# Fitting a minibinder to an NAD(P)-binding domain

A site built from strands, helices and loops poses a mixed chemical problem: a binder must cover nonpolar side chains while finding partners for the polar groups it takes out of water. Here that site belongs to an NAD(P)-binding domain-containing protein from Companilactobacillus futsaii. All structures and outcomes below are computed predictions, and none comes from an assay.

Target sequence: MQELHLKRLIFMVAMGIYNEIPASVCVQDNVDNNPAQIHNLRAAKVIEASSLDYTFLRPGFLIPGPDSVVITHRGENVSGNTTTISSVGAVAVQLVTGNLQASRDSFGLNQPTTKKI

Starting minibinder, 92 residues: EKVYPAWIFFPDDDEEAEELRETIEEDMEDAKELLEENGIEVEEIYEAAEDAERVYVAALEVDLEDLEEVIEALLRRGGGRAARAFGFVPLN

The predicted pose of the binder on its target:
């Protein structure tokens, strides 16, 4: 068994593992409606039961675009179902470097509202 | 400083574990090739989980300064398989 001593984990799951996608966005990706999400939910539950200092990232459908993200937490509905790839990268780096603190927390990664443009 | 982008998954049984392992190993080889083509040197690190016998971790070792480019390259490459069950382990 190779020792990769896991103490801190930033782990990507997906929007919908808490059924947090509202009907106005896309309920078919919620775990109740999408069996593929069961693996993400199971992984989250195992990690939550561990002593790991975890942070979950819950992106939606990945698209190209600017590094521009609105974070929602566990217990909040997400505001959309897409996430730019650059936003995932930027948030992950901020978590690794400590510029963003999120001990045992879960971030929905939402796009900013753009309806005026 | 070294960081470890990793595929981490928790299969229900040995059948699922083998299926996912094969898929992840393929994705990991593709990821290594992609990153090396972009001038990012990586090493593969494999670990079968020990605390829960069906936790599988397959990781790359990259420099922190490259991490954002690594994440973006991996996600941009990925059709559905690479978009899930992916972790980052900032080890020291």
């Amino acid at each position: 068994m190779q020792e990769l001593h896991l103490k801190r984990l930033i782990f990507m799951v997906a929007m919908g593992i808490y059924n947090e996608i509202p009907a106005s966005v896309c309920v078919q990706d919620n775990v109740d409606n999408n069996p593929a999400q069961i693996h993400n939910l199971r992984a989250a539950k195992v990690i939550e039961a561990s002593s790991l200092d975890y942070t979950f990232l819950r992106p939606g459908f990945l698209i190209p675009g600017p590094d521009s993200v609105v974070i929602t937490h566990r217990g909040e509905n997400v505001s959309g179902n897409t996430t730019t790839i650059s936003s995932v990268g930027a948030v992950a780096v901020q978590l690794v470097t400590g510029n963003l603190q999120a001990s045992r927390d879960s971030f929905g990664l939402n796009q900013p509202t753009t309806k005026k443009i | 400083e070294k960081v470890y982008p990793a595929w981490i998954f928790f299969p229900d049984d040995d059948e699922e574990a083998e299926e996912l392992r094969e898929t992840i190993e393929e994705d990991m080889e593709d990821a290594k090739e992609l990153l090396e083509e972009n001038g990012i040197e990586v090493e593969e690190i494999y670990e079968a989980a020990e605390d829960a016998e069906r936790v599988y971790v397959a990781a790359l070792e990259v420099d922190l300064e490259d991490l954002e480019e690594v994440i973006e390259a991996l996600l941009r490459r990925g059709g559905g398989r690479a978009a899930r069950a992916f972790g980052f382990v900032p080890l020291n």

Each candidate is made from the parent, the best design so far, and compared with it. Target residues are labelled as such; all others are the binder's.

## p.Arg84Val + p.Leu91Ile

Loop residue Arg84 grazes target Met12, Ala36 and Asn40, while Leu91 has no steady partner. When both swaps are applied, predicted binding stays about the same. Neither replacement engages the target, suggesting that these positions contribute little. The parent stays.

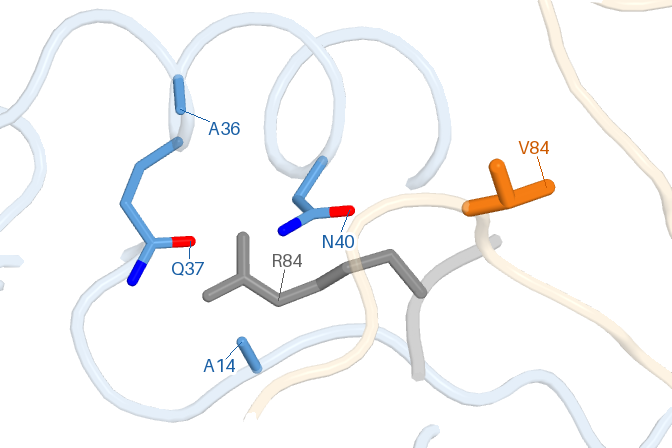
The p.Arg84Val swap near target Ala36 and Asn40, with the old side chain gray, the new one orange and target residues blue. These views use one predicted model apiece and draw its polar contacts as dashes; the text goes by what most predictions agree on, which may be fewer bonds.

## p.Tyr4Leu + p.Ala48Trp + p.Glu68Phe + p.Gly87Ile

Tyr4 touches target Leu4, Ala48 is unengaged, Glu68 lies against target Gly89 and Val93 near Asp67, and Gly87 skims a target strand. The binder with these swaps is predicted to roughly match the parent, which stays. The pose shifts: Leu4 meets target Leu6, Trp48 meets target Leu4, Phe68 covers target Ser86, Gly89 and Ala90, and Ile87 pairs backbones with target Ile10. Phe10 loses target Ile47, so gains and losses may cancel.

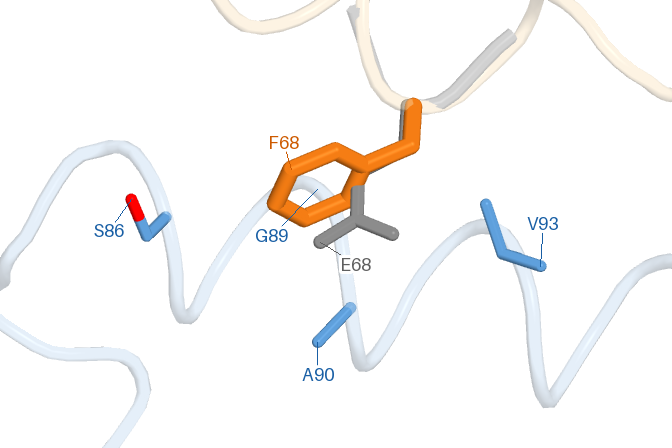
The p.Glu68Phe swap beside target Ser86, Gly89, Ala90 and Val93.

## p.Ile8Glu + p.Pro90Gln

Ile8 rests on target Leu9 and Phe11, and Pro90 on target Arg8 and Val96. Consider making both polar: predicted affinity falls, and the parent stays. No reliable pose emerges, though placing a charge against nonpolar side chains is a plausible cost.

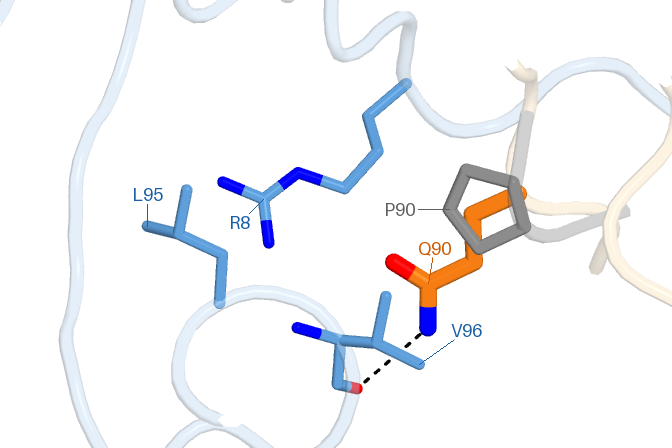
The p.Pro90Gln swap near target Arg8 and Val96.

## p.Phe86Asn + p.Pro90Arg

Phe86 covers target Met12 and hydrogen-bonds to its backbone; Pro90 touches target Arg8 and Val96. Honestly, this mutant looks like a wash in the predictions and is set aside. Asn86 keeps only the backbone bond, while Arg90 adds bonds to the backbones of target Arg8 and Val96, perhaps offsetting the lost packing.

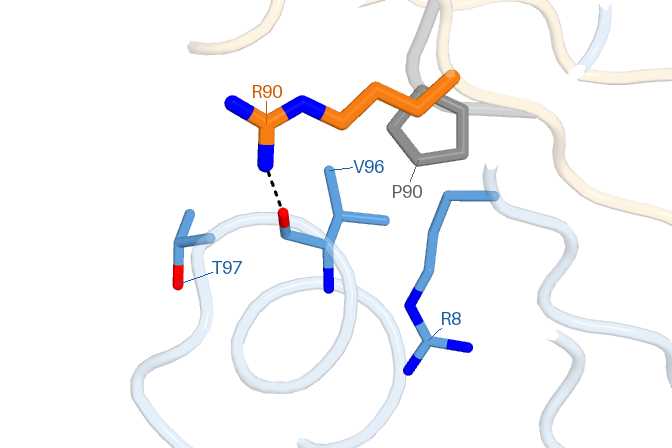
The p.Pro90Arg swap near target Arg8, Val96 and Thr97.

## p.Ile8Lys + p.Pro11Tyr + p.Phe86Val + p.Gly87Gln

Ile8 and Phe86 contact the target strand spanning Leu9 to Met12, which Gly87 brushes; Pro11 grazes target Arg42. When all four swaps are applied, binding is expected to weaken, so the parent stays. The pose is too uncertain to interpret. A charge at position 8 is again a suspect, but is not isolated.

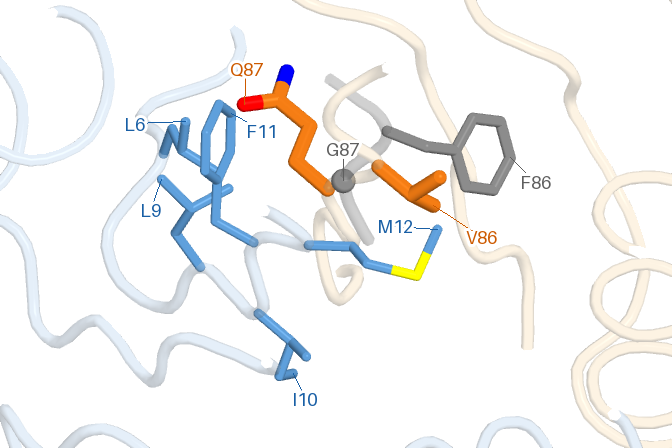
The p.Phe86Val + p.Gly87Gln swaps along target Leu9 to Met12.

## p.Glu72Tyr + p.Pro90Thr

Helical Glu72 touches target Ile85, and Pro90 target Arg8 and Val96. The binder with these swaps is modelled as about level with the parent and is not kept. Tyr72 retains target Ile85, while Thr90 retains target Val96 and pairs backbones with target Arg8. Both positions seem to tolerate some variety.

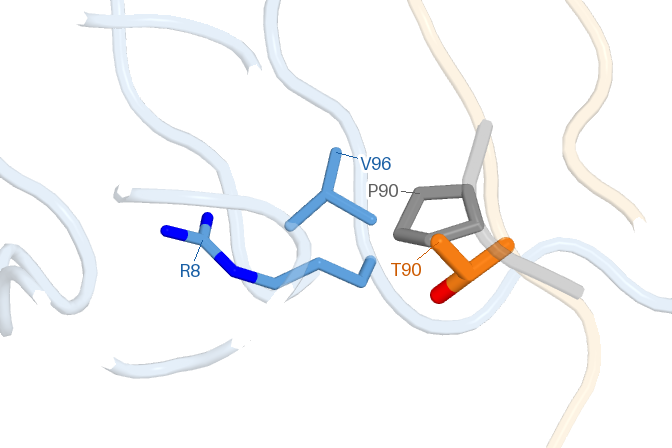
The p.Pro90Thr swap beside target Arg8 and Val96.

## p.Leu67Ala + p.Glu68Pro

In the binder's second helix, Leu67 contacts target Val93 and Val96, and Glu68 target Gly89 and Val93. Consider alanine and proline here: computed affinity is lowered, and the parent stays. Ala67 scarcely reaches target Val93, although Pro68 touches it. Lost packing may matter, as may proline's inability to donate a helical hydrogen bond.

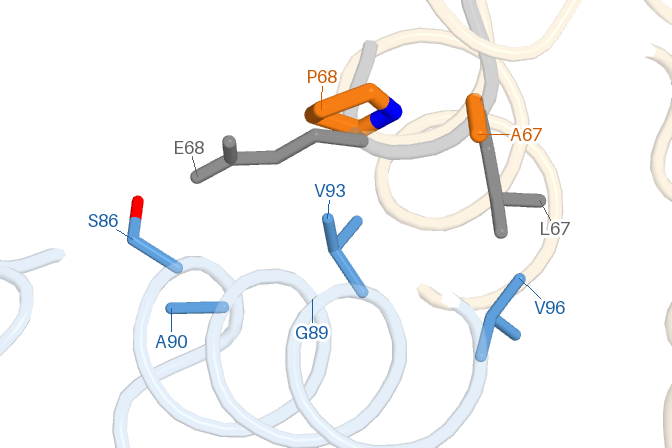
The p.Leu67Ala + p.Glu68Pro swaps facing target Gly89, Val93 and Val96.

## p.Asp12Glu + p.Glu68Lys + p.Arg84Asn + p.Phe88Ile

Asp12 forms a salt bridge with target Arg42, Glu68 sits near the likewise negative target Asp67, Arg84 grazes the surface, and Phe88 pairs with target Ile10. This mutant looks like an improvement in predicted binding and becomes the parent.

Glu12 and Ile88 preserve the old interactions, and Asn84 remains peripheral. Lys68 now forms a salt bridge with target Asp67. Turning repulsion into attraction is a reasonable explanation, though the four swaps cannot be separated.

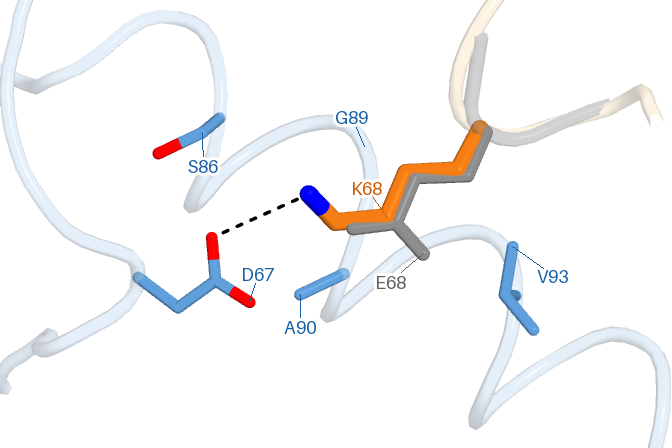
The p.Glu68Lys swap near target Asp67, Gly89 and Ala90.

## p.Glu12Asp + p.Leu67Gln

Glu12 lies against target Arg42, and Leu67 against target Val93 and Val96. When these swaps are applied, modelled binding weakens, so neither is kept. Asp12 holds the salt bridge but loses packing. Gln67 still reaches both valines, yet its amide probably pays a price for leaving water to face them.

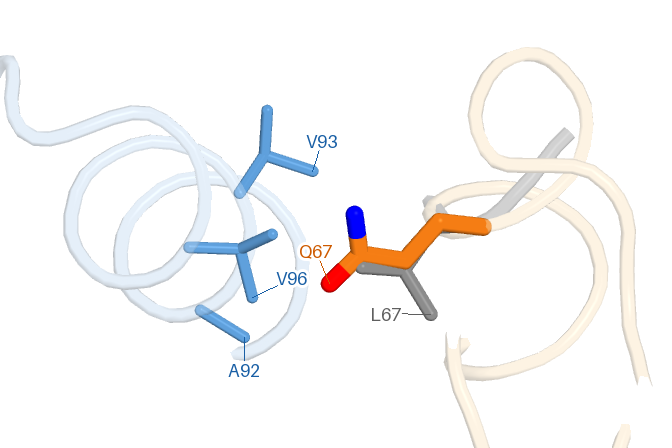
The p.Leu67Gln swap facing target Ala92, Val93 and Val96.

## p.Glu72Pro + p.Gly87Pro

Glu72 contacts target Ile85 and Ser86, while Gly87 skims target Leu9 to Phe11. The binder with both prolines is predicted to underperform the parent and is dropped. Pro72 keeps target Ile85 and Pro87 engages target Ile10 and Val96, but Glu12 loses its salt bridge. Prolines within a helix and a strand may distort the overall fit.

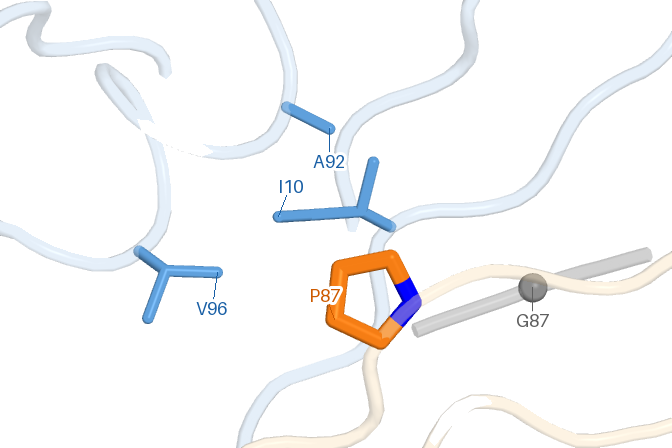
The p.Gly87Pro swap near target Ile10 and Val96, with the old binder overlaid on the new pose.

## p.Tyr46Ala + p.Asn84Ile

Tyr46 has no steady partner, and Asn84 only brushes target Met12. Consider replacing both loop residues: predicted affinity is essentially unmoved, and the parent stays. Ala46 and Ile84 are just as peripheral, which probably explains the indifference.

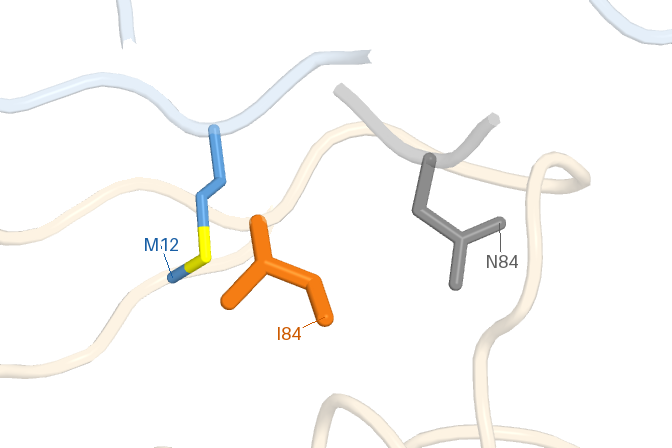
The p.Asn84Ile swap near target Met12, with the old binder overlaid on the new pose.

## p.Ala49Glu + p.Glu50Ser

Neither Ala49 nor Glu50, both in a loop, makes lasting contact with the target. Honestly, this mutant looks like a large improvement in predicted binding, and it becomes the parent.

Glu49 makes backbone hydrogen bonds with target Leu4 and Leu6, and Ser50 rests on target Leu6. Nearby, Glu47 pairs backbones with target Leu4, and Asp51 bonds to target Ser51. Since Glu49 lies near the negative target Glu3, the gain probably reflects backbone pairing with the target's N-terminal segment more than charge attraction. Neither swap is tested alone.

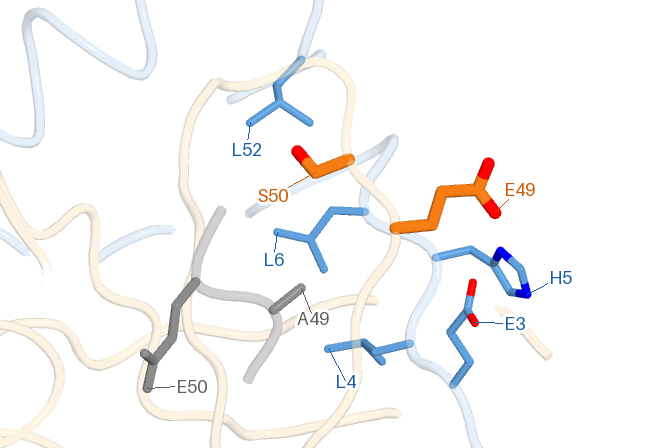
The p.Ala49Glu + p.Glu50Ser swaps along target Glu3 to Leu6, with the old binder overlaid on the new pose.

## p.Ala48Val + p.Ile71Val

Ala48 now touches target Leu4, and helical Ile71 target Gly89. When both become valine, binding is expected to weaken, so the parent stays. Val48 adds target Leu6 and Val71 adds target Val88, but Glu47 loses its backbone bond and Arg81 its salt bridge with target Asp29. Branching at position 48 may disturb the paired loop.

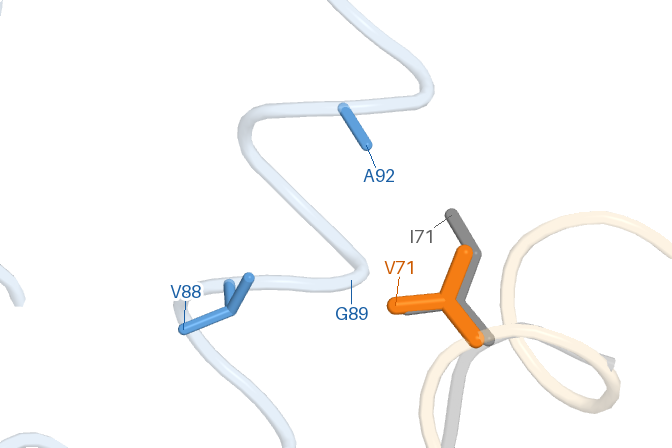
The p.Ile71Val swap facing target Val88, Gly89 and Ala92.

## p.Ala48Val + p.Ala83Arg

Ala48 contacts target Leu4, while loop residue Ala83 grazes target Met12. The binder with these swaps is predicted to trail the parent and is set aside. Val48 keeps its contact and Arg83 finds no steady partner, while Glu47 and Asp51 lose their hydrogen bonds. Both Val48 candidates thus lose the same backbone bond, casting suspicion on that valine.

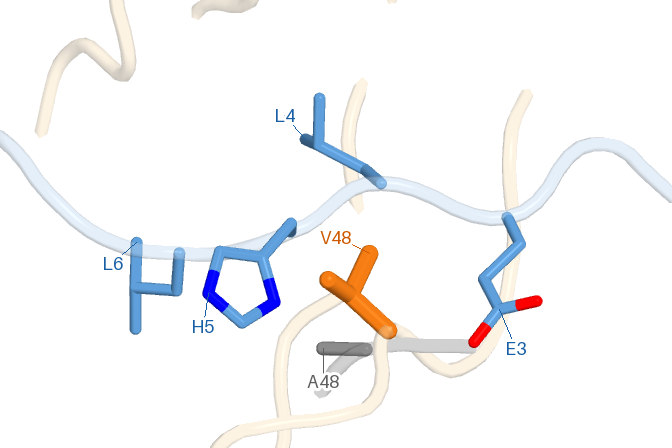
The p.Ala48Val swap beside target Glu3 to Leu6.

## p.Pro11Glu + p.Glu49Ala + p.Ser50Glu + p.Lys68Glu

Pro11 is unengaged, Glu49 and Ser50 hold the target's N-terminal segment, and Lys68 here bonds to target Ser86 and touches target Gly89 and Ala90. Consider swapping all four: predicted affinity is sharply lowered, and the parent stays. Positions 11, 49 and 50 make no steady contact, the Glu47 and Asp51 bonds vanish, and Glu68 keeps only target Gly89. Releasing the N-terminal segment probably accounts for much of the loss, though the charge reversal may contribute.

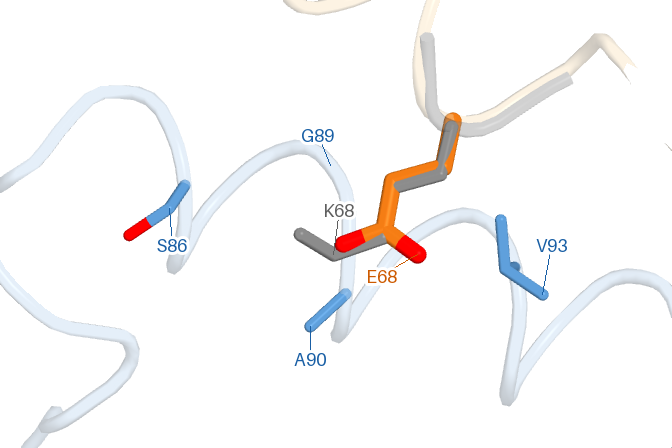
The p.Lys68Glu swap near target Ser86, Gly89 and Ala90.

## p.Ala52Ile + p.Ala83Arg

Loop residue Ala52 scarcely reaches target Ser50 and Leu52, and Ala83 brushes target Met12. This mutant looks like a step forward in predicted binding, and both swaps are kept. Ile52 settles against target Val46 and Ser50, and Arg83 against target His39. The larger isoleucine plausibly fills spare room. Arg83 also appears in a poorer candidate, so its contribution is uncertain.

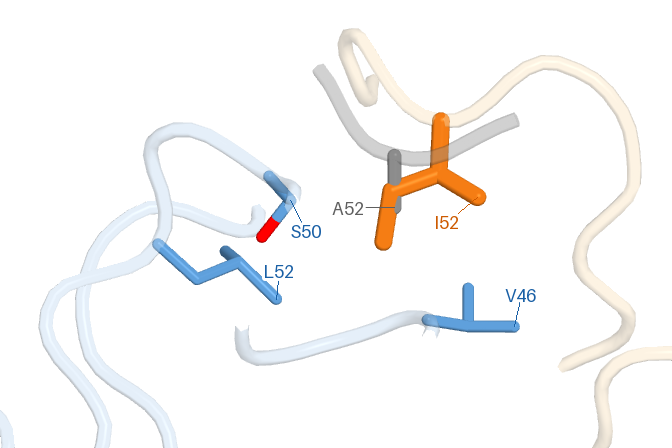
The p.Ala52Ile swap near target Val46, Ser50 and Leu52.

## What this target wants

The best design carries p.Asp12Glu + p.Ala49Glu + p.Glu50Ser + p.Ala52Ile + p.Glu68Lys + p.Ala83Arg + p.Arg84Asn + p.Phe88Ile. It is predicted to bind far better than the start, with a confidently modelled interface.

Final sequence: EKVYPAWIFFPEDDEEAEELRETIEEDMEDAKELLEENGIEVEEIYEAESDIERVYVAALEVDLEDLKEVIEALLRRGGGRARNAFGIVPLN

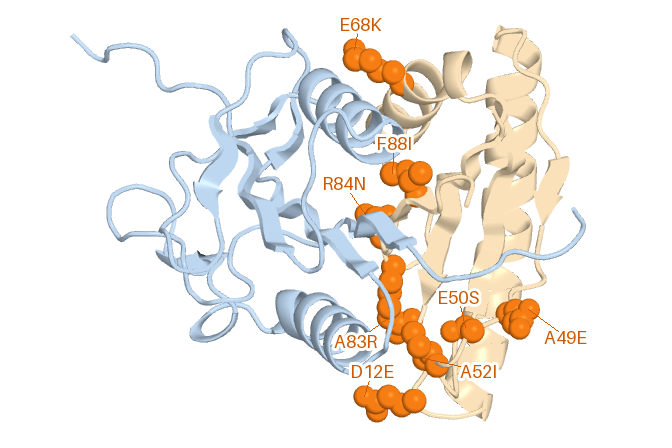
The final complex, with the target pale blue, the binder pale orange and side chains that differ from the start as orange spheres.

The predictions favor backbone pairing in two places: positions 86 and 88 with target Met12 and Ile10, and positions 47 and 49 with target Leu4 and Leu6. The first accepts some side-chain variety. The second fares best with Glu49 and Ser50 together, beside a small Ala48.

They also favor nonpolar side chains around those bonds: Ile8 on target Leu9, Phe10 and Ile52 around target Val46, Leu67 on target Val93 and Val96, and Leu75 among target Met12, Leu62, Ile85 and Val88. Phe10 and Leu75 are never varied, so their roles rest on contacts alone. The preferred charges are complementary, with an acid at 12 facing target Arg42 and lysine at 68 facing target Asp67.

Although every swap comes with others, the predictions argue against charge at 8, a small or polar residue at 67, valine at 48, proline within the contacting helix or strand, and changes that release the target's N-terminal segment.